The starting design, a 70-residue helical minibinder, rested its first, second and fourth helices against a largely helical face of an SCP2 domain-containing protein from a Pseudomonadota bacterium.

Target sequence: MTIIDILQRGVDFSNTDEMTKEMLADFKDHRVGMKLDHEELTLVVKEGVISIEMGMQLDACHAAMQMKTIDVCSAIDNSFDLMEIREKGQLLKGDPTDMNIAVHFMATFPYFDAMVRLYQDDAGFREMVDQVKASL

Starting design: MYAFAFKVAKEYLEEQGLPSNSPITQLVVWLLYQNGRPSDDPEDLRENIKEVVEEYPEEIDELEEIVKEN

Here is the predicted structure of the unmutated complex.
Amino acid sequence: MTIIDILQRGVDFSNTDEMTKEMLADFKDHRVGMKLDHEELTLVVKEGVISIEMGMQLDACHAAMQMKTIDVCSAIDNSFDLMEIREKGQLLKGDPTDMNIAVHFMATFPYFDAMVRLYQDDAGFREMVDQVKASL
Amino acid sequence: MYAFAFKVAKEYLEEQGLPSNSPITQLVVWLLYQNGRPSDDPEDLRENIKEVVEEYPEEIDELEEIVKEN
């Protein structure tokens, strides 16, 4: 059980969740890199649909952040307010005070919000998140 | 709370005939949180949304232009 398993379950939920689909409407093409401890991946939002690509080609990303896996788990389980997540990480590409960059981070936020809601509502997902967090 | 604020903000923007696409609606919610104005009370939240929309027209206009390009 890894953070990738959690993130993929979040993708599957988000793409069927009506609230998330509404919040992702009008987001056309966004690529946000994430370095989570030893893992590199890219969150892709294309025509309102979320996917994960393993690996991160920084030149191809609109923005990118480095974060600890435990901080991602802690956002999902609401140990801190999800709105504070940018304060937990380090920027690899892009300045979020620039609206041209901020829009790309905004495209990924409904996905994280969906996982916060899934954690509260789904015992299986809770067990996944809690197990991964405890192993860190 | 985020999803609730999003729904209220989207309704307000639509009622006023203002841009209400998801990026604009999300910006309004982010500005609420930045200014310490989220609320569980729908009437308070709506009033705070009105204030944010009135106080940050330049940011909303800037994002609207950016959304057209993305």
């Amino acid at each position: 059980m890894t953070i990738i398993d959690i993130l993929q379950r979040g993708v599957d939920f988000s793409n069927t969740d009506e609230m998330t689909k509404e919040m992702l409407a009008d987001f056309k093409d966004h690529r946000v890199g994430m370095k989570l401890d030893h893992e590199e991946l890219t969150l892709v939002v294309k025509e309102g649909v979320i996917s994960i690509e393993m690996g991160m080609q920084l030149d191809a990303c609109h923005a990118a952040m480095q974060m600890k896996t435990i901080d991602v788990c802690s956002a999902i389980d609401n140990s801190f307010d999800l709105m504070e997540i940018r304060e937990k990480g380090q920027l690899l590409k892009g300045d979020p005070t620039d609206m041209n960059i901020a829009v790309h981070f905004m495209a990924t936020f409904p996905y994280f919000d969906a996982m916060v809601r899934l954690y509260q509502d789904d015992a299986g997902f809770r067990e996944m998140v809690d197990q991964v967090k405890a192993s860190l | 709370m985020y999803a609730f604020a999003f729904k209220v903000a989207k309704e307000y923007l639509e009622e006023q005939g203002l841009p209400s696409n998801s990026p604009i609606t999300q910006l309004v919610v982010w500005l609420l949180y930045q200014n310490g104005r989220p609320s569980d009370d729908p009437e308070d939240l709506r009033e705070n949304i009105k204030e944010v929309v009135e106080e940050y027209p330049e940011e909303i206009d800037e994002l609207e232009e950016i959304v057209k390009e993305n």

All structures and outcomes here were computed by a prediction model, and none was measured. Residues belong to the binder unless assigned to the target.

On helix 1, Tyr2 lay against target Met23, Met83, Phe109 and Asp113, while Ala3, Phe6 and Lys7 covered target Met19. On helix 2, Ser22 and Gln26 hydrogen-bonded to the target backbone, and Trp30 met target Met83 and Phe109. Helix 4 leaned on target Met99, Asn100 and Val103. Each mutant was made from, and compared with, the best design so far, called the reference. Only mutations that produced a new reference were carried forward.

## Mutant 1

As a result of A3D+K7I+P23L, predicted affinity roughly held. Asp3 formed a salt bridge with target Arg117 but also approached target Asp113, so attraction and repulsion may have cancelled. Ile7 stayed on target Met19, and Leu23 added contact with target Asp26.

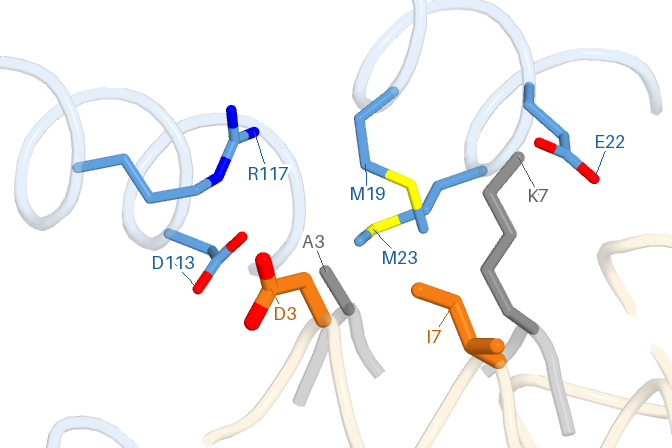
A3D+K7I near target Met19, Asp113 and Arg117, with old side chains gray, new ones orange and target residues blue. Only one of the repeated predictions is pictured each time, with dashes for its possible hydrogen bonds; the text follows the consensus of the predictions, so the two can differ.

## Mutant 2

Carrying S22K+P23F+E62M, the binder was predicted to bind far less readily. Ser22 had hydrogen-bonded to target Glu22 and Asp26, Pro23 had touched target Phe27, and Glu62 target Met99. The mutant could not be placed reliably, so crowding at the start of helix 2 remained only a conjecture.

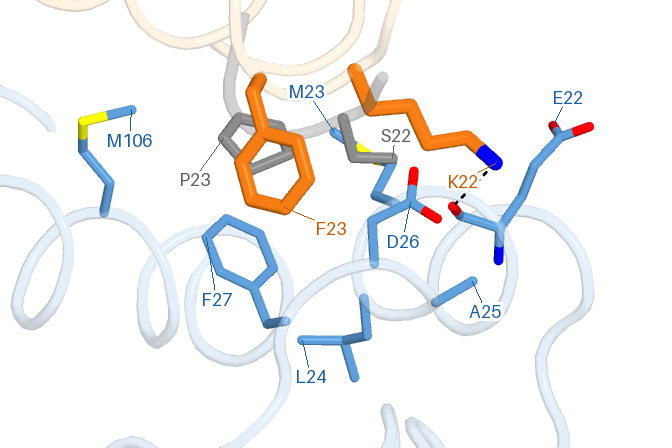
S22K+P23F beside target Glu22 to Phe27 and Met106.

## Mutant 3

With I66V+N70Q, predicted binding went up, and this became the reference. On helix 4, Val66 kept the isoleucine's contacts with target Met99 and Asn100 and added target Val103, suggesting a closer nonpolar fit. Gln70, like the asparagine, only grazed the target, although neither mutation was tested alone.

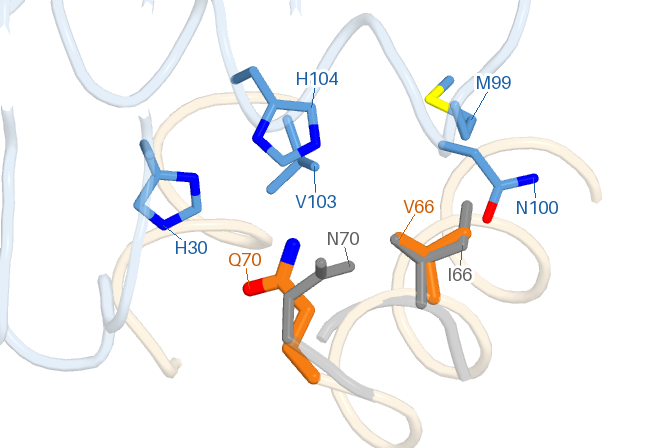
I66V+N70Q with target His30, Met99, Asn100 and Val103.

## Mutant 4

E59D+L63I+E69K amounted to little change in predicted binding. Ile63 kept target Met99 and exchanged target Met106 for Val103, plausibly an even hydrophobic trade. The shorter Asp59 drew back from target Met99, and Lys69 gave up an already marginal contact with target Asn100.

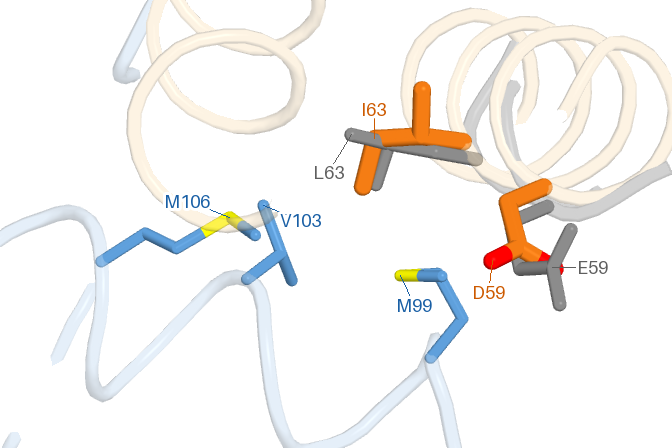
L63I+E59D with target Met99, Val103 and Met106.

## Mutant 5

Per the model, S22I+L63F probably impaired recognition severely. Ser22 had hydrogen-bonded to the backbone of target Met23 and, through its own backbone, to target Asp26; Ile22 made neither bond. Phe63 retained the leucine's partners and added target Val103, which made the loss of polar anchoring at position 22 the likelier cause.

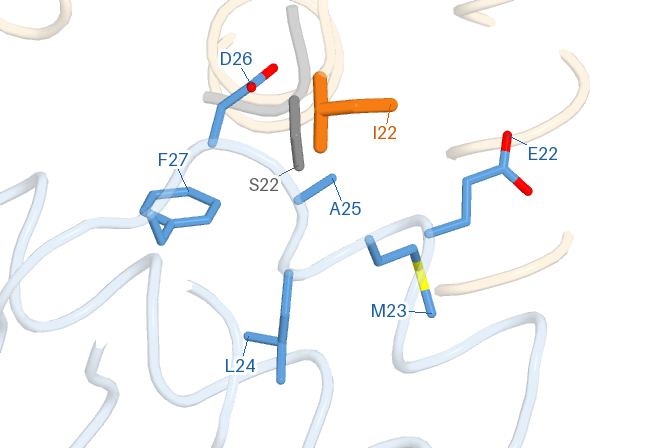
S22I beside target Glu22 to Phe27.

## Mutant 6

Against this target, Y33M+V66H was a probable impairment in modelled binding. His66 hydrogen-bonded to target Asn100 but surrendered the valine's contacts with target Met99 and Val103, perhaps a poor exchange on a nonpolar patch. Met33 touched target Met83, as the tyrosine had.

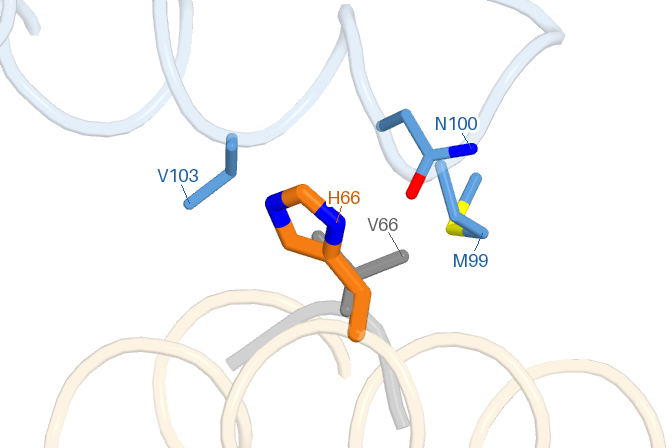
V66H with target Met99, Asn100 and Val103.

## Mutant 7

As a result of S22Y+E62L, predicted affinity fell sharply. Tyr22 replaced the serine's hydrogen bonds with one to target Glu22, while Leu62 stayed on target Met99. Ala3 and Phe6 left target Met19, and Tyr2 left target Phe109, suggesting that the bulky ring displaced helix 1.

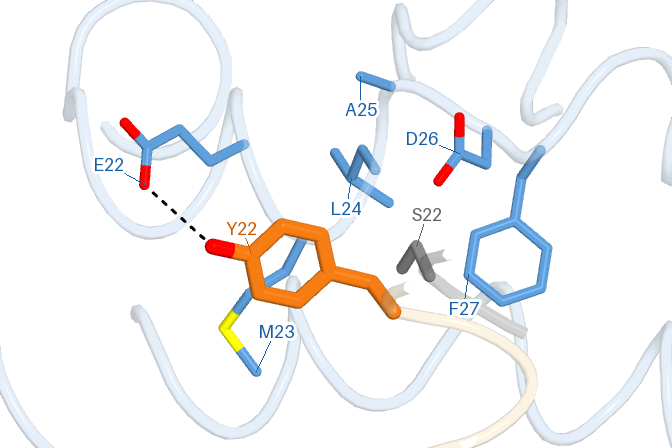
S22Y with target Glu22, Met23, Asp26 and Phe27.

## Mutant 8

Bearing S22I+W30Q, the binder was expected to bind less readily. Ile22 kept its backbone bond to target Asp26 but had no hydroxyl to offer the backbone of target Met23. The polar Gln30 merely brushed target Met83, whereas tryptophan had covered both it and target Phe109. Either loss could have contributed.

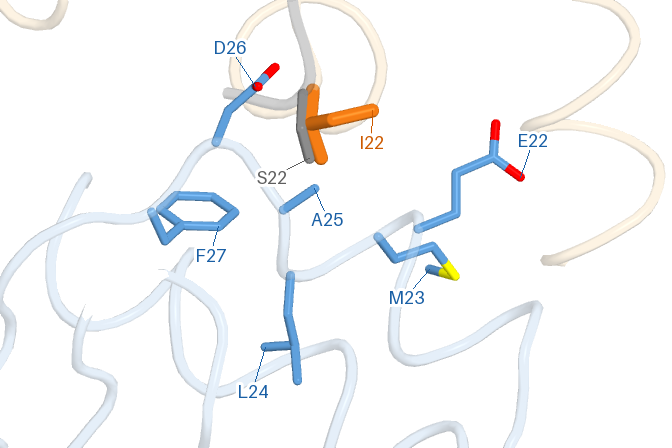
S22I with target Met23, Asp26 and Phe27.

## Mutant 9

For A3E+S22Q+Q70W, computed binding went down. Glu3 paired with target Arg117 near the like-charged target Asp113, and Trp70 settled against target Phe27, Lys28, His30 and Val103. The longer Gln22 bonded to the backbone of target Glu22 instead of Met23. Phe6, Gln26 and Val66 lost target Met19, Pro110 and Val103, respectively, which may have outweighed the additions.

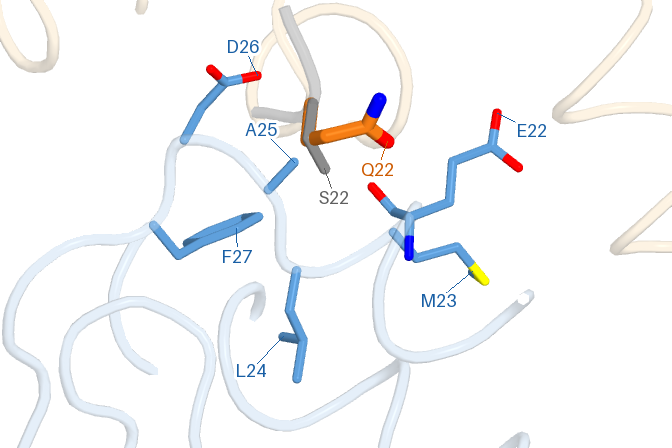
S22Q with target Glu22, Met23, Ala25 and Phe27.

## Mutant 10

W30V+E62K represented a gain for predicted binding and became the reference. Though much smaller than tryptophan, Val30 kept target Met83 and Phe109 and reached target Met106. Lys62 remained on target Met99 while removing a negative charge near target Asp98, and Ser22 gained hydrogen bonds to target Asp26. Closer seating and relief of repulsion were both plausible causes.

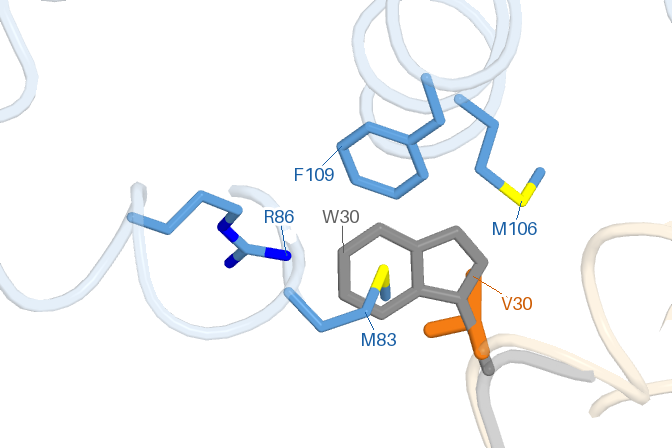
W30V with target Met83, Arg86, Met106 and Phe109.

## Mutant 11

According to the model, A5L+P23K+L63F probably enhanced recognition, and it became the reference. Lys23 kept the proline's contacts with target Asp26 and Phe27, bonded to the backbone of that aspartate and reached target Val103. Lysine, a hydrocarbon stem tipped with a hydrogen-bond donor, may suit this mixed surface. Phe63 kept target Met99, Val103 and Met106, and Leu5 made no lasting contact; their separate effects were unresolved.

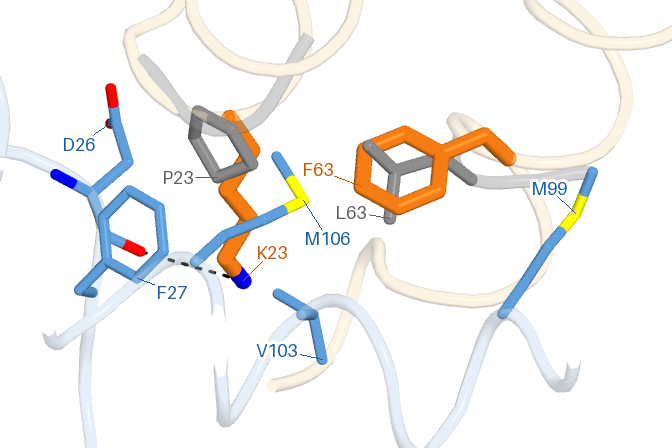
P23K+L63F with target Asp26, Phe27, Met99, Val103 and Met106.

## Mutant 12

On this target, K10R+Y33N was a probable setback for computed binding. Arg10 only skimmed target Glu22, against which the lysine had rested. Asn33 still reached target Met83, but a small amide presumably complemented methionine less well than an aromatic ring.

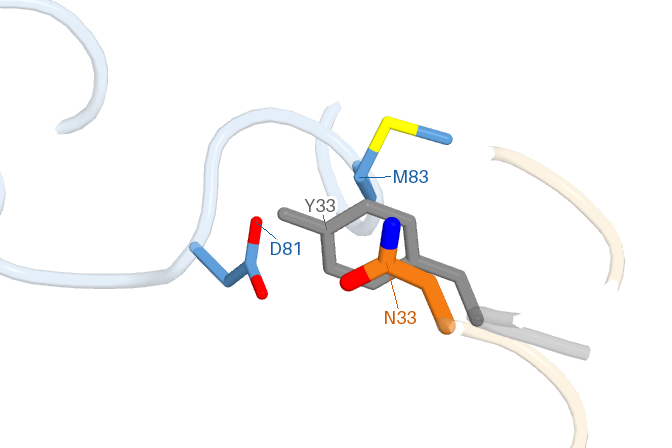
Y33N with target Asp81 and Met83.

## Mutant 13

Following K23F+L27V, predicted affinity decreased greatly. Phe23 lay against target Phe27, Val103 and Met106 but lost the lysine's bond to target Asp26, while Val27 firmed up a faint contact with target Met106. The added nonpolar contact apparently could not replace the polar link to the target loop.

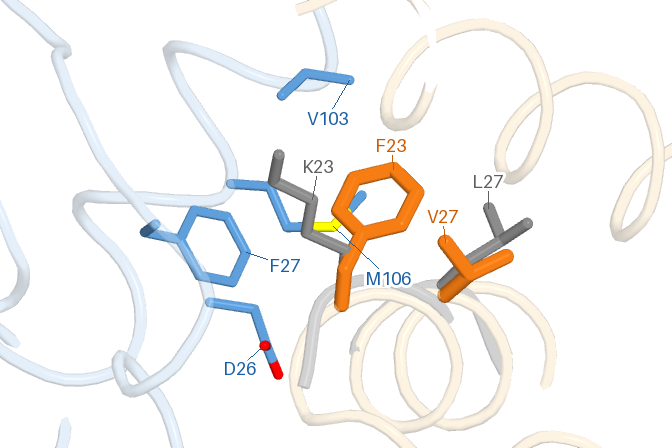
K23F+L27V with target Asp26, Phe27, Val103 and Met106.

## Mutant 14

With S22A+Q26V+K62D, the binder was predicted to engage the target far less readily. Ala22 lost the serine's side-chain bonds to target Asp26, and Val26 lost the glutamine's bond to the backbone of target Met23. Asp62 left target Met99 and made that position acidic again. Any of these could have contributed.

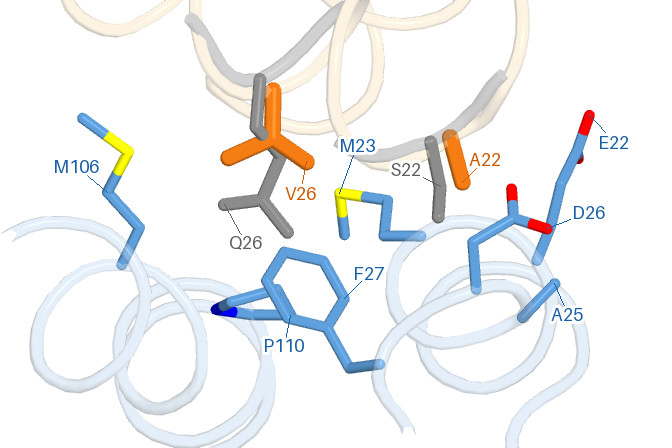
S22A+Q26V with target Met23, Asp26, Phe27 and Pro110.

## Mutant 15

In the case of F63D+V67Y, modelled binding went down. Asp63 abandoned the phenylalanine's contacts with target Met99, Val103 and Met106, probably because a carboxylate is costly to bury among nonpolar side chains. Tyr67 lost the valine's hold on target Val103 and scarcely reached target Met99.

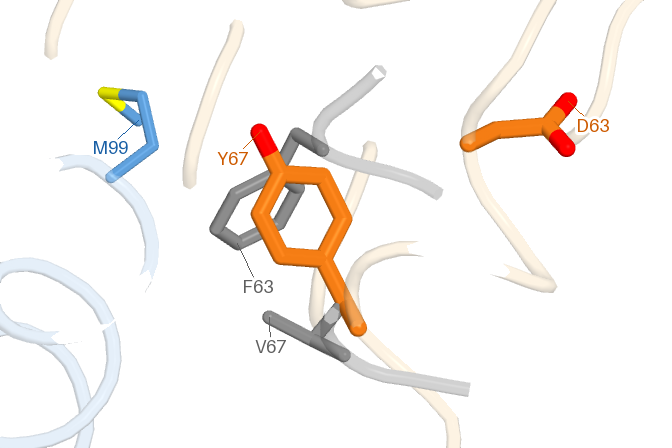
F63D+V67Y near target Met99, with the old binder superimposed on the new pose.

## Mutant 16

F6Y+V66I appeared essentially neutral for predicted binding. Tyr6 stayed against target Glu22 and Met23, and Ile66 against target Met99 and Asn100, consistent with both sites tolerating a slightly larger side chain of similar character.

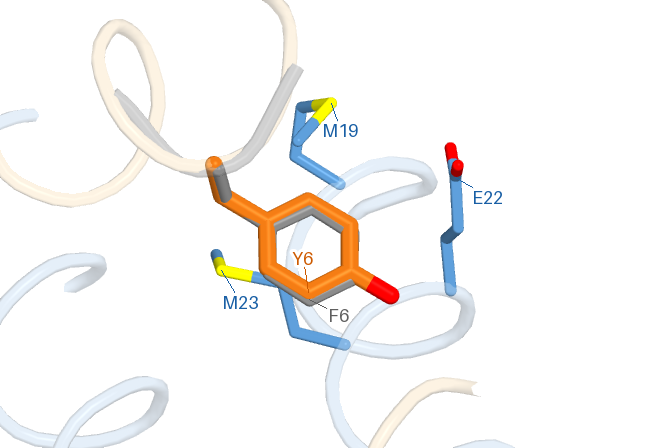
F6Y with target Met19, Glu22 and Met23.

## Mutant 17

Per the model, A3I+Q70H probably weakened recognition greatly. Ile3 met target Met19 and Arg117 instead of Met23, and neighbouring Tyr2 lost target Pro110, hinting that the extra bulk shifted helix 1. His70 kept a backbone bond with target Lys28 and touched target His104, but lacked the glutamine's hydrogen bond to target Asn100.

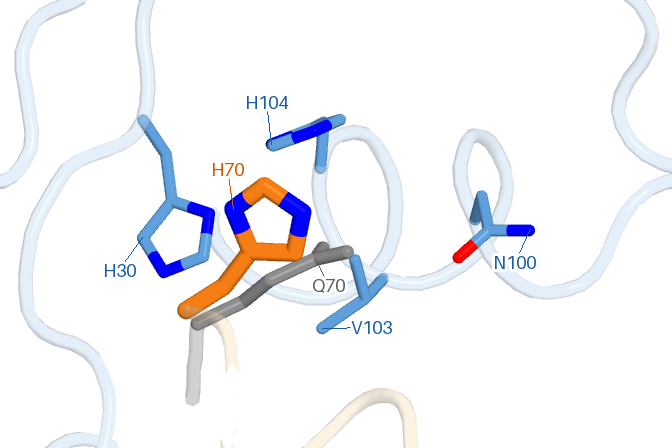
Q70H with target His30, Asn100, Val103 and His104.

## Mutant 18

At this interface, Y2I+K62M was a probable impairment in predicted binding. Ile2 reached target Leu82, Met83 and Asp113 but lost target Met23, Phe109 and Pro110, a span perhaps better covered by an aromatic ring. Met62 preserved contact with target Met99 but removed the positive charge.

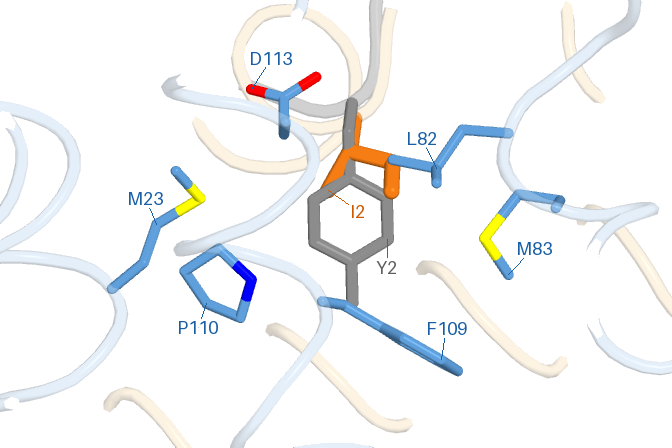
Y2I with target Met23, Met83, Phe109, Pro110 and Asp113.

## Mutant 19

As a result of M1Q+L27I+Y33F, computed affinity dropped steeply. Gln1 remained peripheral, Ile27 engaged target Met99 and Met106, and Phe33 extended from target Met83 to Asp81 and Leu82. Tyr2, Ala3 and Lys62 lost target Met83, Met23 and Met99, respectively, but these mixed changes did not readily explain so large a drop.

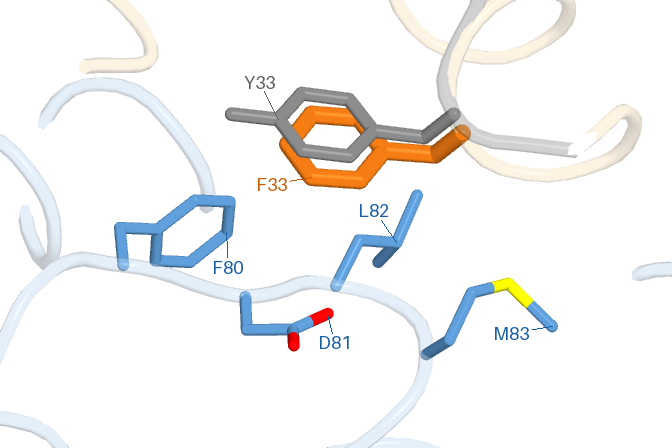
Y33F with target Phe80, Asp81, Leu82 and Met83.

## The final design and the target's preferences

The best design was mutant 11, which carried A5L+P23K+W30V+E62K+L63F+I66V+N70Q. It was predicted to bind far better than the starting design, with a confidently modelled interface.

Final design: MYAFLFKVAKEYLEEQGLPSNSKITQLVVVLLYQNGRPSDDPEDLRENIKEVVEEYPEEIDKFEEVVKEQ

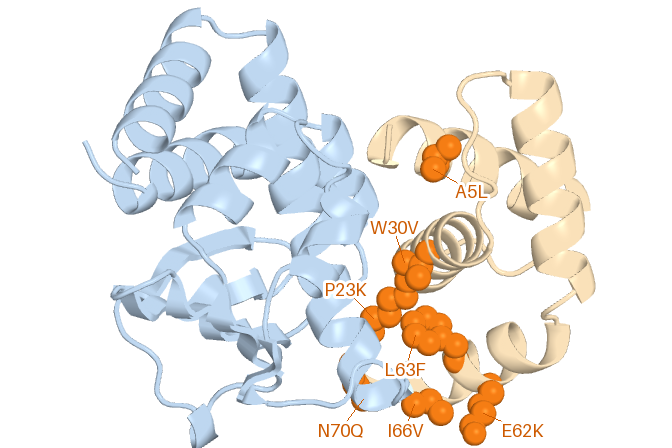
The final complex, with the target pale blue, the binder pale orange and side chains that differ from the start as orange spheres.

The predictions favored hydrogen-bonding side chains facing target Met23 to Phe27: a small Ser22, with Lys23 and Gln26 alongside. Around these they favored nonpolar cover, with aromatic Tyr2 and compact Val30 at target Phe109, Tyr33 at target Met83, and a small Ala3 and either phenylalanine or tyrosine at position 6 beside target Met23. On helix 4, hydrophobic residues at 63, 66 and 67 suited the target patch around Met99 and Val103, flanked by a basic Lys62 and a hydrogen-bonding Gln70.

The predictions disfavored every mutant that replaced Ser22, as well as those with phenylalanine at 23, glutamine at 30, aspartate at 63, histidine at 66 or a substitute for Tyr2 or Tyr33. Because mutations always came in groups, these preferences for individual positions remained inferences.